Interviewer: The target is a MoaD/ThiS family protein from Bacteria, and the binder is an antibody Fv, with H: marking its heavy chain and L: its light chain, each numbered sequentially from its first residue.
Target sequence: MKVKLLIYSNLKDYVDGYQENEGLVKELFEHKTIKQFLEETIRHERALDAISMVIVNDRVVPFTQLNRPLQDGDIVKVYPPMGGG
Starting binder: VH: DVQLQESGPSLVKPSQTLSLTCSVTGDSVTDGTWSWIRKFPGNRLEYMGYVDFEGDINYNPSLKSRISITRDTSKNQYYLDLNSVTTEDTATYYCANTDRGYWGQGTLVTVSA VL: DIVLTQSPATLSVTPGNSVSLSCRASQSVDFFLHWYQQKSHESPRLLIKAVSELASGIPSRFSGSGSGTDFTLSINSVETEDFGMYFCQQSGEDTSTFGGGTKLEIK

The predicted pose of the binder on its target:
Amino acid sequence: MKVKLLIYSNLKDYVDGYQENEGLVKELFEHKTIKQFLEETIRHERALDAISMVIVNDRVVPFTQLNRPLQDGDIVKVYPPMGGG
Amino acid sequence: DVQLQESGPSLVKPSQTLSLTCSVTGDSVTDGTWSWIRKFPGNRLEYMGYVDFEGDINYNPSLKSRISITRDTSKNQYYLDLNSVTTEDTATYYCANTDRGYWGQGTLVTVSA
Amino acid sequence: DIVLTQSPATLSVTPGNSVSLSCRASQSVDFFLHWYQQKSHESPRLLIKAVSELASGIPSRFSGSGSGTDFTLSINSVETEDFGMYFCQQSGEDTSTFGGGTKLEIK
Repeated sequence: MKVKLLIYSNLKDYVDGYQENEGLVKELFEHKTIKQFLEETIRHERALDAISMVIVNDRVVPFTQLNRPLQDGDIVKVYPPMGGG
Repeated sequence: DVQLQESGPSLVKPSQTLSLTCSVTGDSVTDGTWSWIRKFPGNRLEYMGYVDFEGDINYNPSLKSRISITRDTSKNQYYLDLNSVTTEDTATYYCANTDRGYWGQGTLVTVSA
Repeated sequence: DIVLTQSPATLSVTPGNSVSLSCRASQSVDFFLHWYQQKSHESPRLLIKAVSELASGIPSRFSGSGSGTDFTLSINSVETEDFGMYFCQQSGEDTSTFGGGTKLEIK
């Protein structure tokens, strides 16, 4: 399946192959949760600590629900801290 | 459970540096983002800045020439220094992790001759 | 800076009635609009994150809606514990800012 990742913070500097205007399109050969995808794709052990908000297909995903499985064509957006930036 | 507590002087003279400490228990200051926010008389809130999980700093541009936010990971504390204060800096100062909804109780700092 | 304008400044309501509080942004903030409650002598309490997501422990009588520049906090069947100040906050660009607040008081 294919998933698109868009990062609106400096965490994009930790993602190999990230394109400024298109983000990253990644092909997944097995089922993954949102959490697994973010942890594996962002090269930082504590990336989730720097994330304020995760949106999947224009819907906010609470941090308690990040174990939800990804689906083909999902667009995952990661947003900066609530202090701006 | 996570607790944040501000400490520091309640009275500072104009032109001095306002220095506050946030002591964090139940979580690490190396996890997530840790902020300073102040509330002026008249209920106006201002986001002053934060330190992130890497130790990188983000400051409100209006304060950039006067503000310093630092942390001490061995004490699990982070700090606010605000230089050259005036009476307009009189406010209640909060430390917070706003992404997670954690706030200290707030400390009133009065700037007065 | 993005200016957030909250209206009305003060809202008087009889418990049991429903209310809506407005927050308008000077430019689009997409979904990065959050709501706080602050009661006298307390710290701000996060009510709603990202327009419509209730924070942990917040009663379902609170709800949020809107997008872009026009946002609403709604309280169904106001309870006496709900009076206090309500602030919106944006985190969409550069420097985060807060609205001027709405005071909800018992009529």
Every structure and binding result we discuss is computed by a model; none has been measured in a laboratory.

Interviewer: The first variant is L:Asp94 to Glu, in CDR-L3. Should it be considered a gain-of-binding variant?

Designer: No, it is predicted to lose binding, so the starting design remains the best design so far. L:Asp94 joins the target's Gly85 backbone to backbone. With Glu, the model settles on no reliable placement, so the new contacts can't be read. Glu keeps the charge and is only slightly longer, so perhaps this spot is sensitive to length, but the contacts don't establish that.

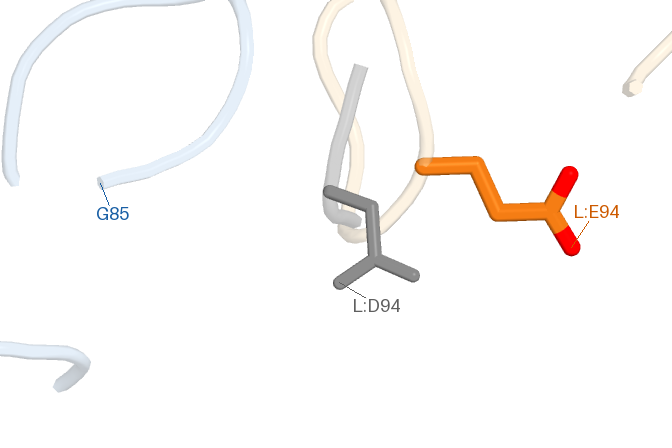
L:Asp94 to Glu in close-up, with the old side chain in gray, the new one in orange and the target's Gly85 in blue. Only one of the repeated predictions is pictured each time, with dashes for its possible hydrogen bonds; some don't hold up in repeat predictions, and the text doesn't count them.

Interviewer: Next is H:Gly32 to Asp, in CDR-H1. Would it make the binder better?

Designer: Probably not; it is predicted to be worse, and H:Gly32 stays. The glycine sits at the edge of the interface, only just reaching the target's Asp49. The variant has no dependable modelled pose. A likely reason is charge: Asp places a second negative group near one the target already has.

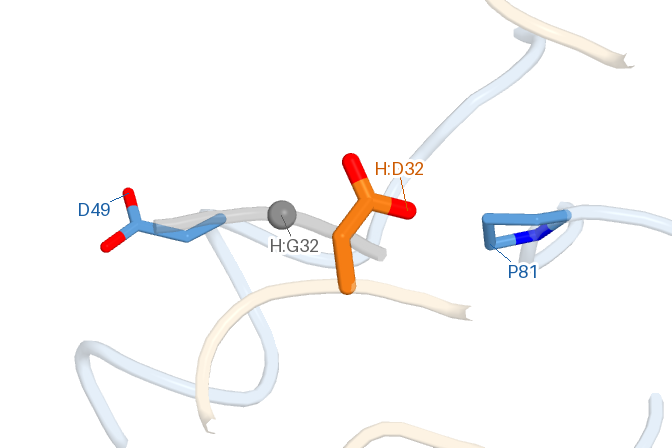
H:Gly32 to Asp in close-up, drawn with the target's Asp49 and Pro81.

Interviewer: My supervisor asked me to check the neighbouring position. Is the H:Asp31 to His version a better binder than the best design so far?

Designer: Yes, it is the better binder by prediction, and the mutation is carried forward. H:Asp31 forms a salt bridge with the target's Arg46, but it also lies close to Asp49, which has the same charge. His gives up the salt bridge and packs against Arg46 instead. Relief from the repulsion at Asp49 probably outweighs the lost bridge. Nearby, H:Phe53 also gains packing on the target's Tyr14.

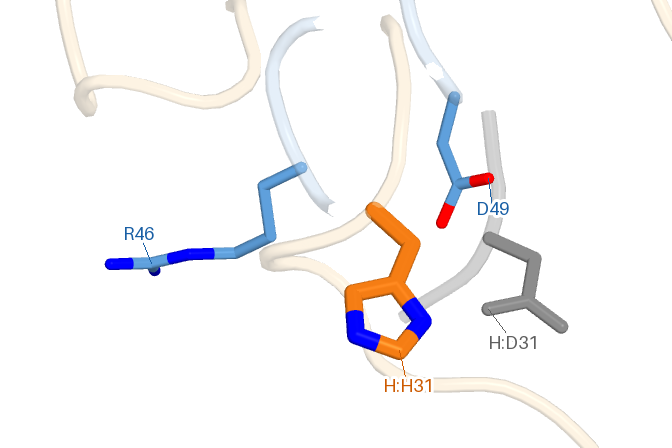
H:Asp31 to His in close-up, drawn with the target's Arg46 and Asp49.

Interviewer: Now L:Ser96 to Arg, in CDR-L3. Is that variant a stronger binder?

Designer: No, it is a much weaker one in the predictions, and L:Ser96 is kept. The serine is hydrogen-bonded, backbone to backbone, to the target's Gly83. With Arg, the model finds no pose it can trust. Arg is far larger than Ser and charged, so it probably doesn't fit where the small residue did.

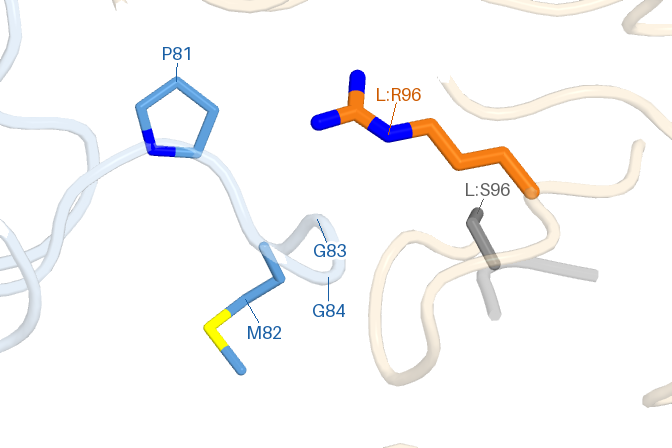
L:Ser96 to Arg in close-up, drawn with the target's Pro81, Met82, Gly83 and Gly84.

Interviewer: In CDR-L1, should L:Phe31 to Ile be considered a gain-of-binding variant?

Designer: No, the prediction is a loss of binding, and Phe stays. L:Phe31 packs on the target's Ile55 and Val60; Ile keeps Ile55 but loses Val60. Ile is greasy too, but smaller and without an aromatic ring, so it probably covers less of this patch. On the heavy chain, H:Thr30 and H:Phe53 also lose packing on Arg46 and Tyr14.

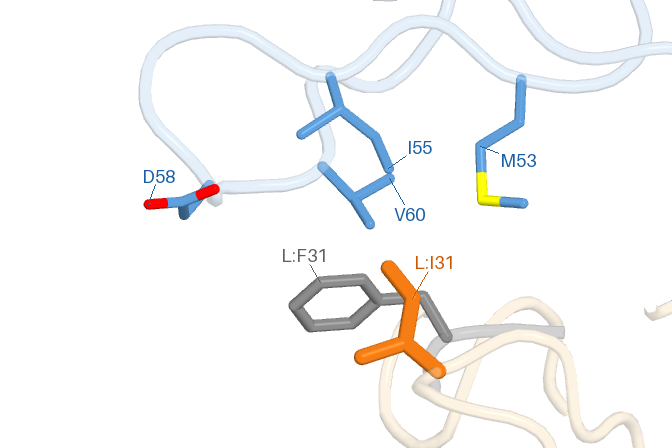
L:Phe31 to Ile in close-up, drawn with the target's Met53, Ile55, Asp58 and Val60.

Interviewer: The same kind of swap comes up in CDR-H2: H:Phe53 to Ile. Would it make the binder better?

Designer: Probably not; it looks far worse in the predictions, and H:Phe53 remains. That phenylalanine packs across the target's Asn10, Leu11, Tyr14, Arg46, Ala47 and Ala50. The Ile variant has no convincing modelled pose. The broad contact probably depends on the larger aromatic side chain, which Ile can't replace even though it is hydrophobic.

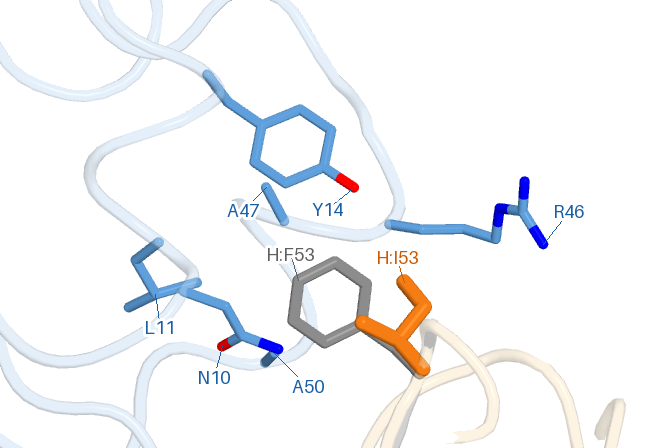
H:Phe53 to Ile in close-up, with the variant laid onto the earlier design's pose and the target's Asn10, Leu11, Tyr14, Arg46, Ala47 and Ala50 drawn.

Interviewer: Back to CDR-L1, this time with L:Phe31 to Tyr. Is this version a better binder than the best design so far?

Designer: Yes, it is predicted to be far better, and it becomes the new best. Tyr keeps the packing on the target's Ile55 and Val60, adds Met53, and its side chain hydrogen-bonds to the backbone of Asp58. Elsewhere, H:Thr98 and L:Gln89 gain hydrogen bonds to the backbone of the target's glycine tail. Keeping the aromatic ring probably helps, but this comparison doesn't show which of the new contacts matters.

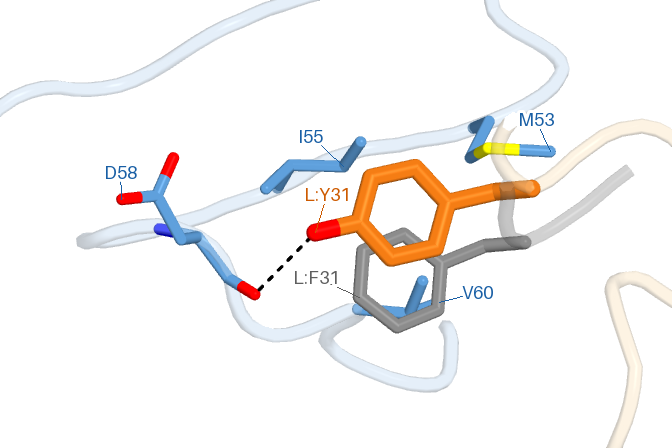
L:Phe31 to Tyr in close-up, drawn with the target's Met53, Ile55, Asp58 and Val60.

Interviewer: In CDR-H3, is the H:Asp99 to Gly variant a stronger binder?

Designer: No, it is expected to be much weaker, and H:Asp99 is retained. The aspartate hydrogen-bonds to the target's Ser52 and packs on Ser52 and Pro81. Gly has no side chain to do either, and no lasting contact remains there. H:Thr98 next door also loses its hydrogen bonds to the backbone of Gly84 and Gly85.

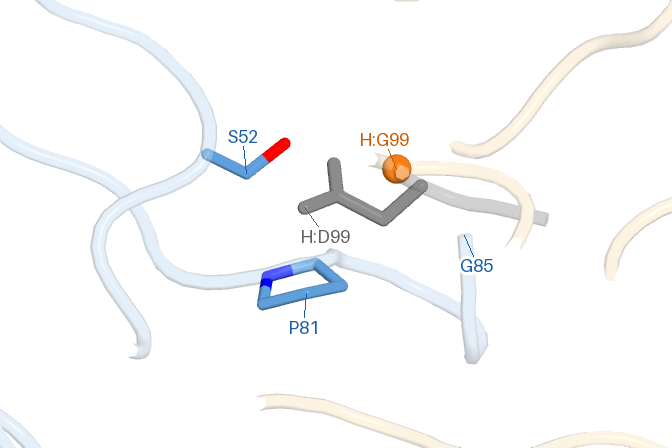
H:Asp99 to Gly in close-up, drawn with the target's Ser52, Pro81 and Gly85.

Interviewer: L:Ser96 returns, now mutated to Thr. Should that be considered a gain of binding?

Designer: No, a large loss of binding is predicted, so Ser stays. In the best design so far, L:Ser96 bonds to the target's Gly83 through both its backbone and its side chain. Thr holds neither bond steadily, and several heavy-chain contacts with Gly84 go too. Thr still has a hydroxyl, so its extra bulk is the likelier problem.

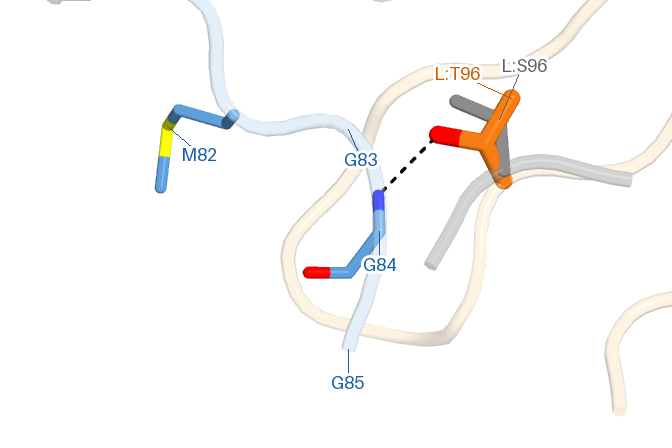
L:Ser96 to Thr in close-up, drawn with the target's Met82, Gly83, Gly84 and Gly85.

Interviewer: Would L:Glu53 to Gln, in CDR-L2, make the binder better?

Designer: Probably not; the prediction is essentially unchanged, and the mutation isn't carried forward. L:Glu53 packs on the target's Val60 and Pro62, while Gln keeps only Pro62. The two side chains are similar in size and differ in charge, so the negative charge probably does little here.

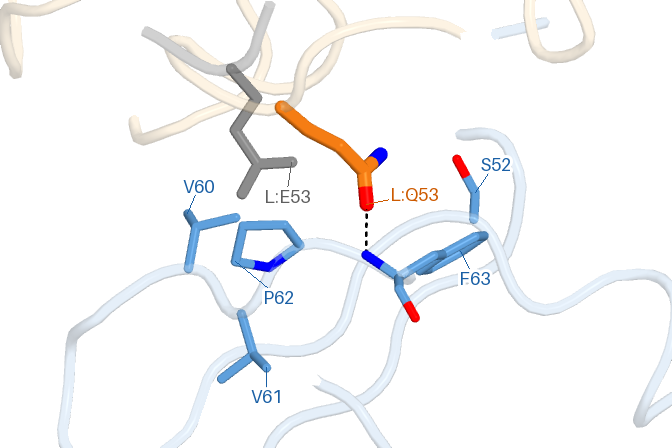
L:Glu53 to Gln in close-up, drawn with the target's Ser52, Val60, Val61, Pro62 and Phe63.

Interviewer: My supervisor also wants H:Gly32 looked at again, this time mutated to Lys. Is it a better binder than the best design so far?

Designer: Yes, it is predicted to be better, and H:Lys32 is carried forward. Where Gly scarcely touched the target's Asp49, Lys packs on it and forms a salt bridge. Opposite charges probably explain the gain, just as like charges may explain the trouble with Asp here. H:His31 also picks up packing on the target's Glu45.

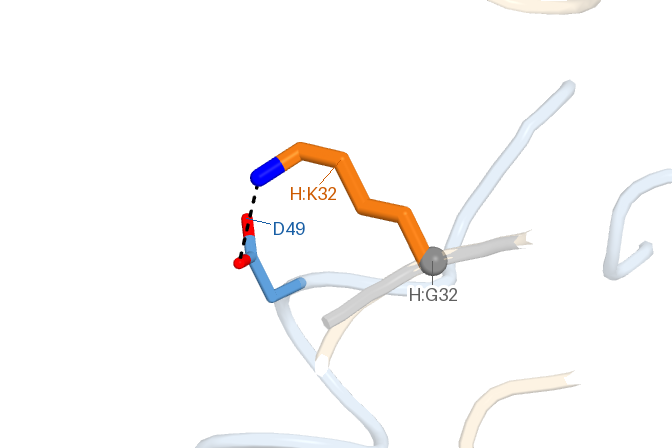
H:Gly32 to Lys in close-up, drawn with the target's Asp49.

Interviewer: What about L:Ser96 to Gly? Is that variant a stronger binder?

Designer: No, it is predicted to be weaker, and L:Ser96 holds its place. The serine side chain hydrogen-bonds to the backbone of the target's Gly83. Gly can't make that bond, and no steady contact replaces it. H:Thr98 loses its bonds to the glycine tail as well. So being small is probably not enough here; the hydroxyl seems useful too.

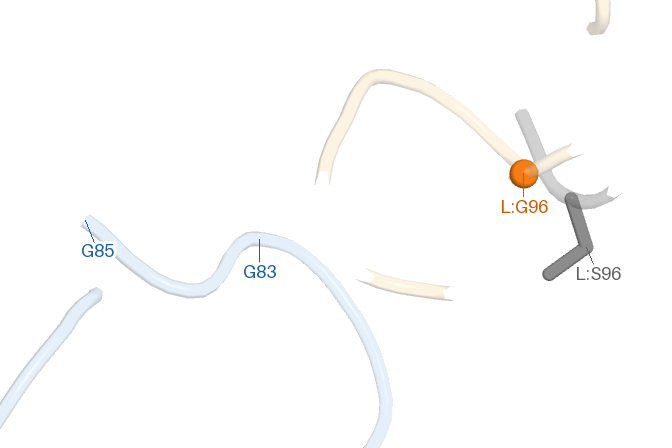
L:Ser96 to Gly in close-up, drawn with the target's Gly83 and Gly85.

Interviewer: Should L:Asp30 to Met, in CDR-L1, be considered a gain-of-binding variant?

Designer: No, binding is predicted to be neutral, and L:Asp30 stays. Both side chains only skim the target's Tyr79. Trading a charged residue for a greasy one changes little, probably because this position lies at the rim and has little to touch.

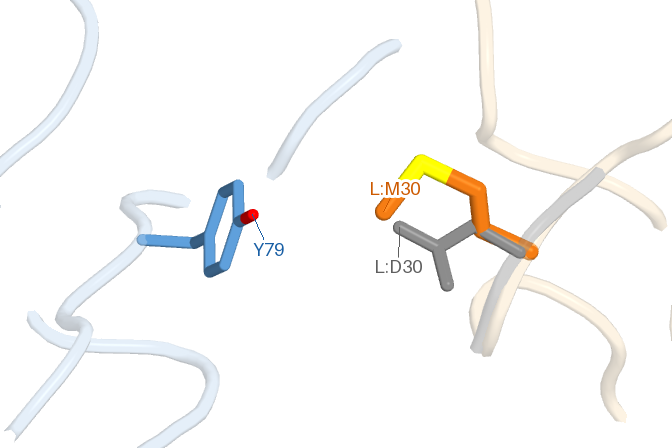
L:Asp30 to Met in close-up, drawn with the target's Tyr79.

Interviewer: Turning to CDR-H2, would H:Tyr50 to Gln make the binder better?

Designer: Probably not; it looks worse in the predictions, and Tyr is kept. H:Tyr50 packs on the target's Gly83 and Gly84. Gln comes near the same tail but makes only faint contact, probably because it lacks the broad aromatic ring. H:Tyr47 and H:Thr98 also lose hydrogen bonds to the tail's backbone.

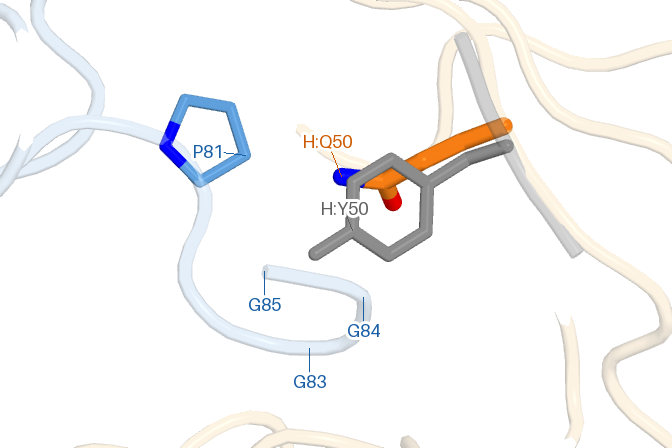
H:Tyr50 to Gln in close-up, drawn with the target's Pro81, Gly83, Gly84 and Gly85.

Interviewer: And L:Ser96 to Asn: is it a better binder than the best design so far?

Designer: No, it is a poorer binder by prediction, so Ser remains. Asn is polar, but it loses the hydrogen bond to the backbone of the target's Gly83 and only grazes Met82. H:Tyr47 and H:Tyr50 shift onto Met82, while heavy-chain contacts with Gly84 disappear. Asn is larger than Ser, which probably disturbs the fit.

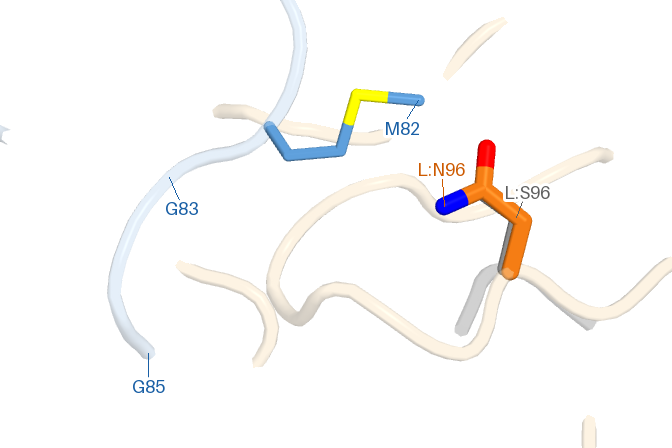
L:Ser96 to Asn in close-up, drawn with the target's Met82, Gly83 and Gly85.

Interviewer: Is the H:Tyr50 to Ile variant a stronger binder?

Designer: No, it is predicted to be far weaker, and H:Tyr50 stays. The packing on the target's Gly83 and Gly84 is gone, leaving a slight touch on Met82. H:Tyr47 and H:Thr33 lose their hold on Gly84 too. Ile is hydrophobic but has no ring, so greasiness alone probably doesn't serve this position.

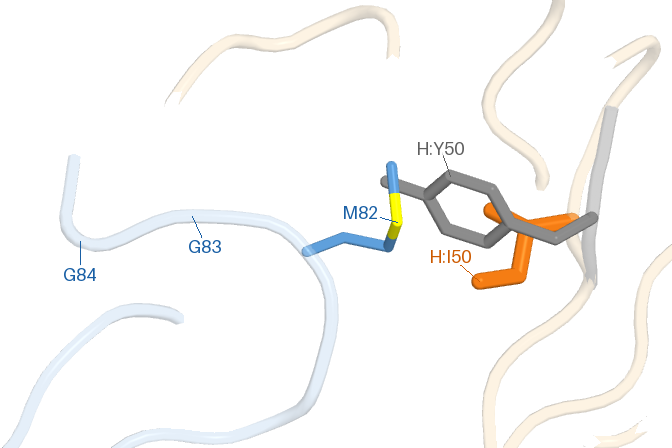
H:Tyr50 to Ile in close-up, drawn with the target's Met82, Gly83 and Gly84.

Interviewer: Now a reversal: L:Tyr31 to Phe. Should it be considered a gain of binding?

Designer: No, the predicted binding is about the same, and Tyr is kept. Phe loses the hydrogen bond to the backbone of the target's Asp58 but keeps all the packing on Met53, Ile55 and Val60. The ring therefore probably matters more than the hydroxyl. Why Phe to Tyr looked so favorable earlier isn't settled by these contacts; H:32 was still Gly then, so the setting differed.

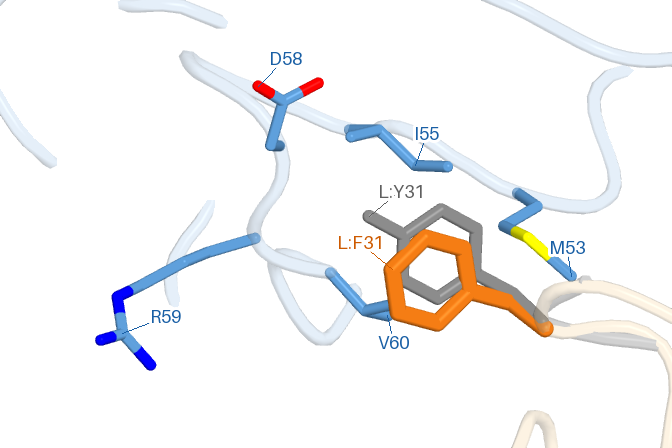
L:Tyr31 to Phe in close-up, drawn with the target's Met53, Ile55, Asp58, Arg59 and Val60.

Interviewer: Which design comes out on top overall?

Designer: The one combining H:Asp31 to His, L:Phe31 to Tyr and H:Gly32 to Lys. It is predicted to bind far better than the starting design, with a confident modelled interface.
Final binder: VH: DVQLQESGPSLVKPSQTLSLTCSVTGDSVTHKTWSWIRKFPGNRLEYMGYVDFEGDINYNPSLKSRISITRDTSKNQYYLDLNSVTTEDTATYYCANTDRGYWGQGTLVTVSA VL: DIVLTQSPATLSVTPGNSVSLSCRASQSVDYFLHWYQQKSHESPRLLIKAVSELASGIPSRFSGSGSGTDFTLSINSVETEDFGMYFCQQSGEDTSTFGGGTKLEIK

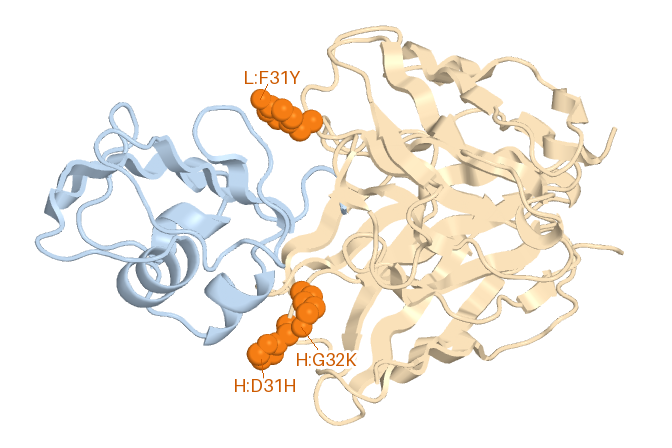
The whole final complex, with the target in pale blue, the binder in pale orange and the side chains that differ from the start as orange spheres.

Interviewer: What does this target want from a binder?

Designer: The predictions favor matching each part of its surface with a different kind of side chain. Around the target's Asp49, they favor positive charge: Lys at H:32 does well and Asp does badly. At H:31, His is preferred to Asp, although no other residue was tried there.

The target's helical surface around Leu11, Tyr14 and Ala50 favors a large aromatic at H:53, and Ile is a poor substitute. The patch formed by Met53, Ile55 and Val60 also favors an aromatic at L:31. Tyr and Phe come out level in the latest setting, while Ile does worse than Phe.

The tail from Pro81 to Gly85 needs the closest fit. Keep Tyr at H:50, since both Gln and Ile weaken the prediction. Keep Ser at L:96: Gly, Asn, Thr and Arg all do worse, which suggests a need for something small that can still hydrogen-bond. Keep Asp at H:99, which reaches Ser52 and Pro81, and at L:94, where even Glu is unfavorable for reasons that remain unclear.

L:30 and L:53 look tolerant of the one change tried at each, so they offer little to gain on this evidence. Above all, the predictions advise against negative charge beside Asp49, bulk at L:96, and swapping an aromatic for Ile simply because both are hydrophobic.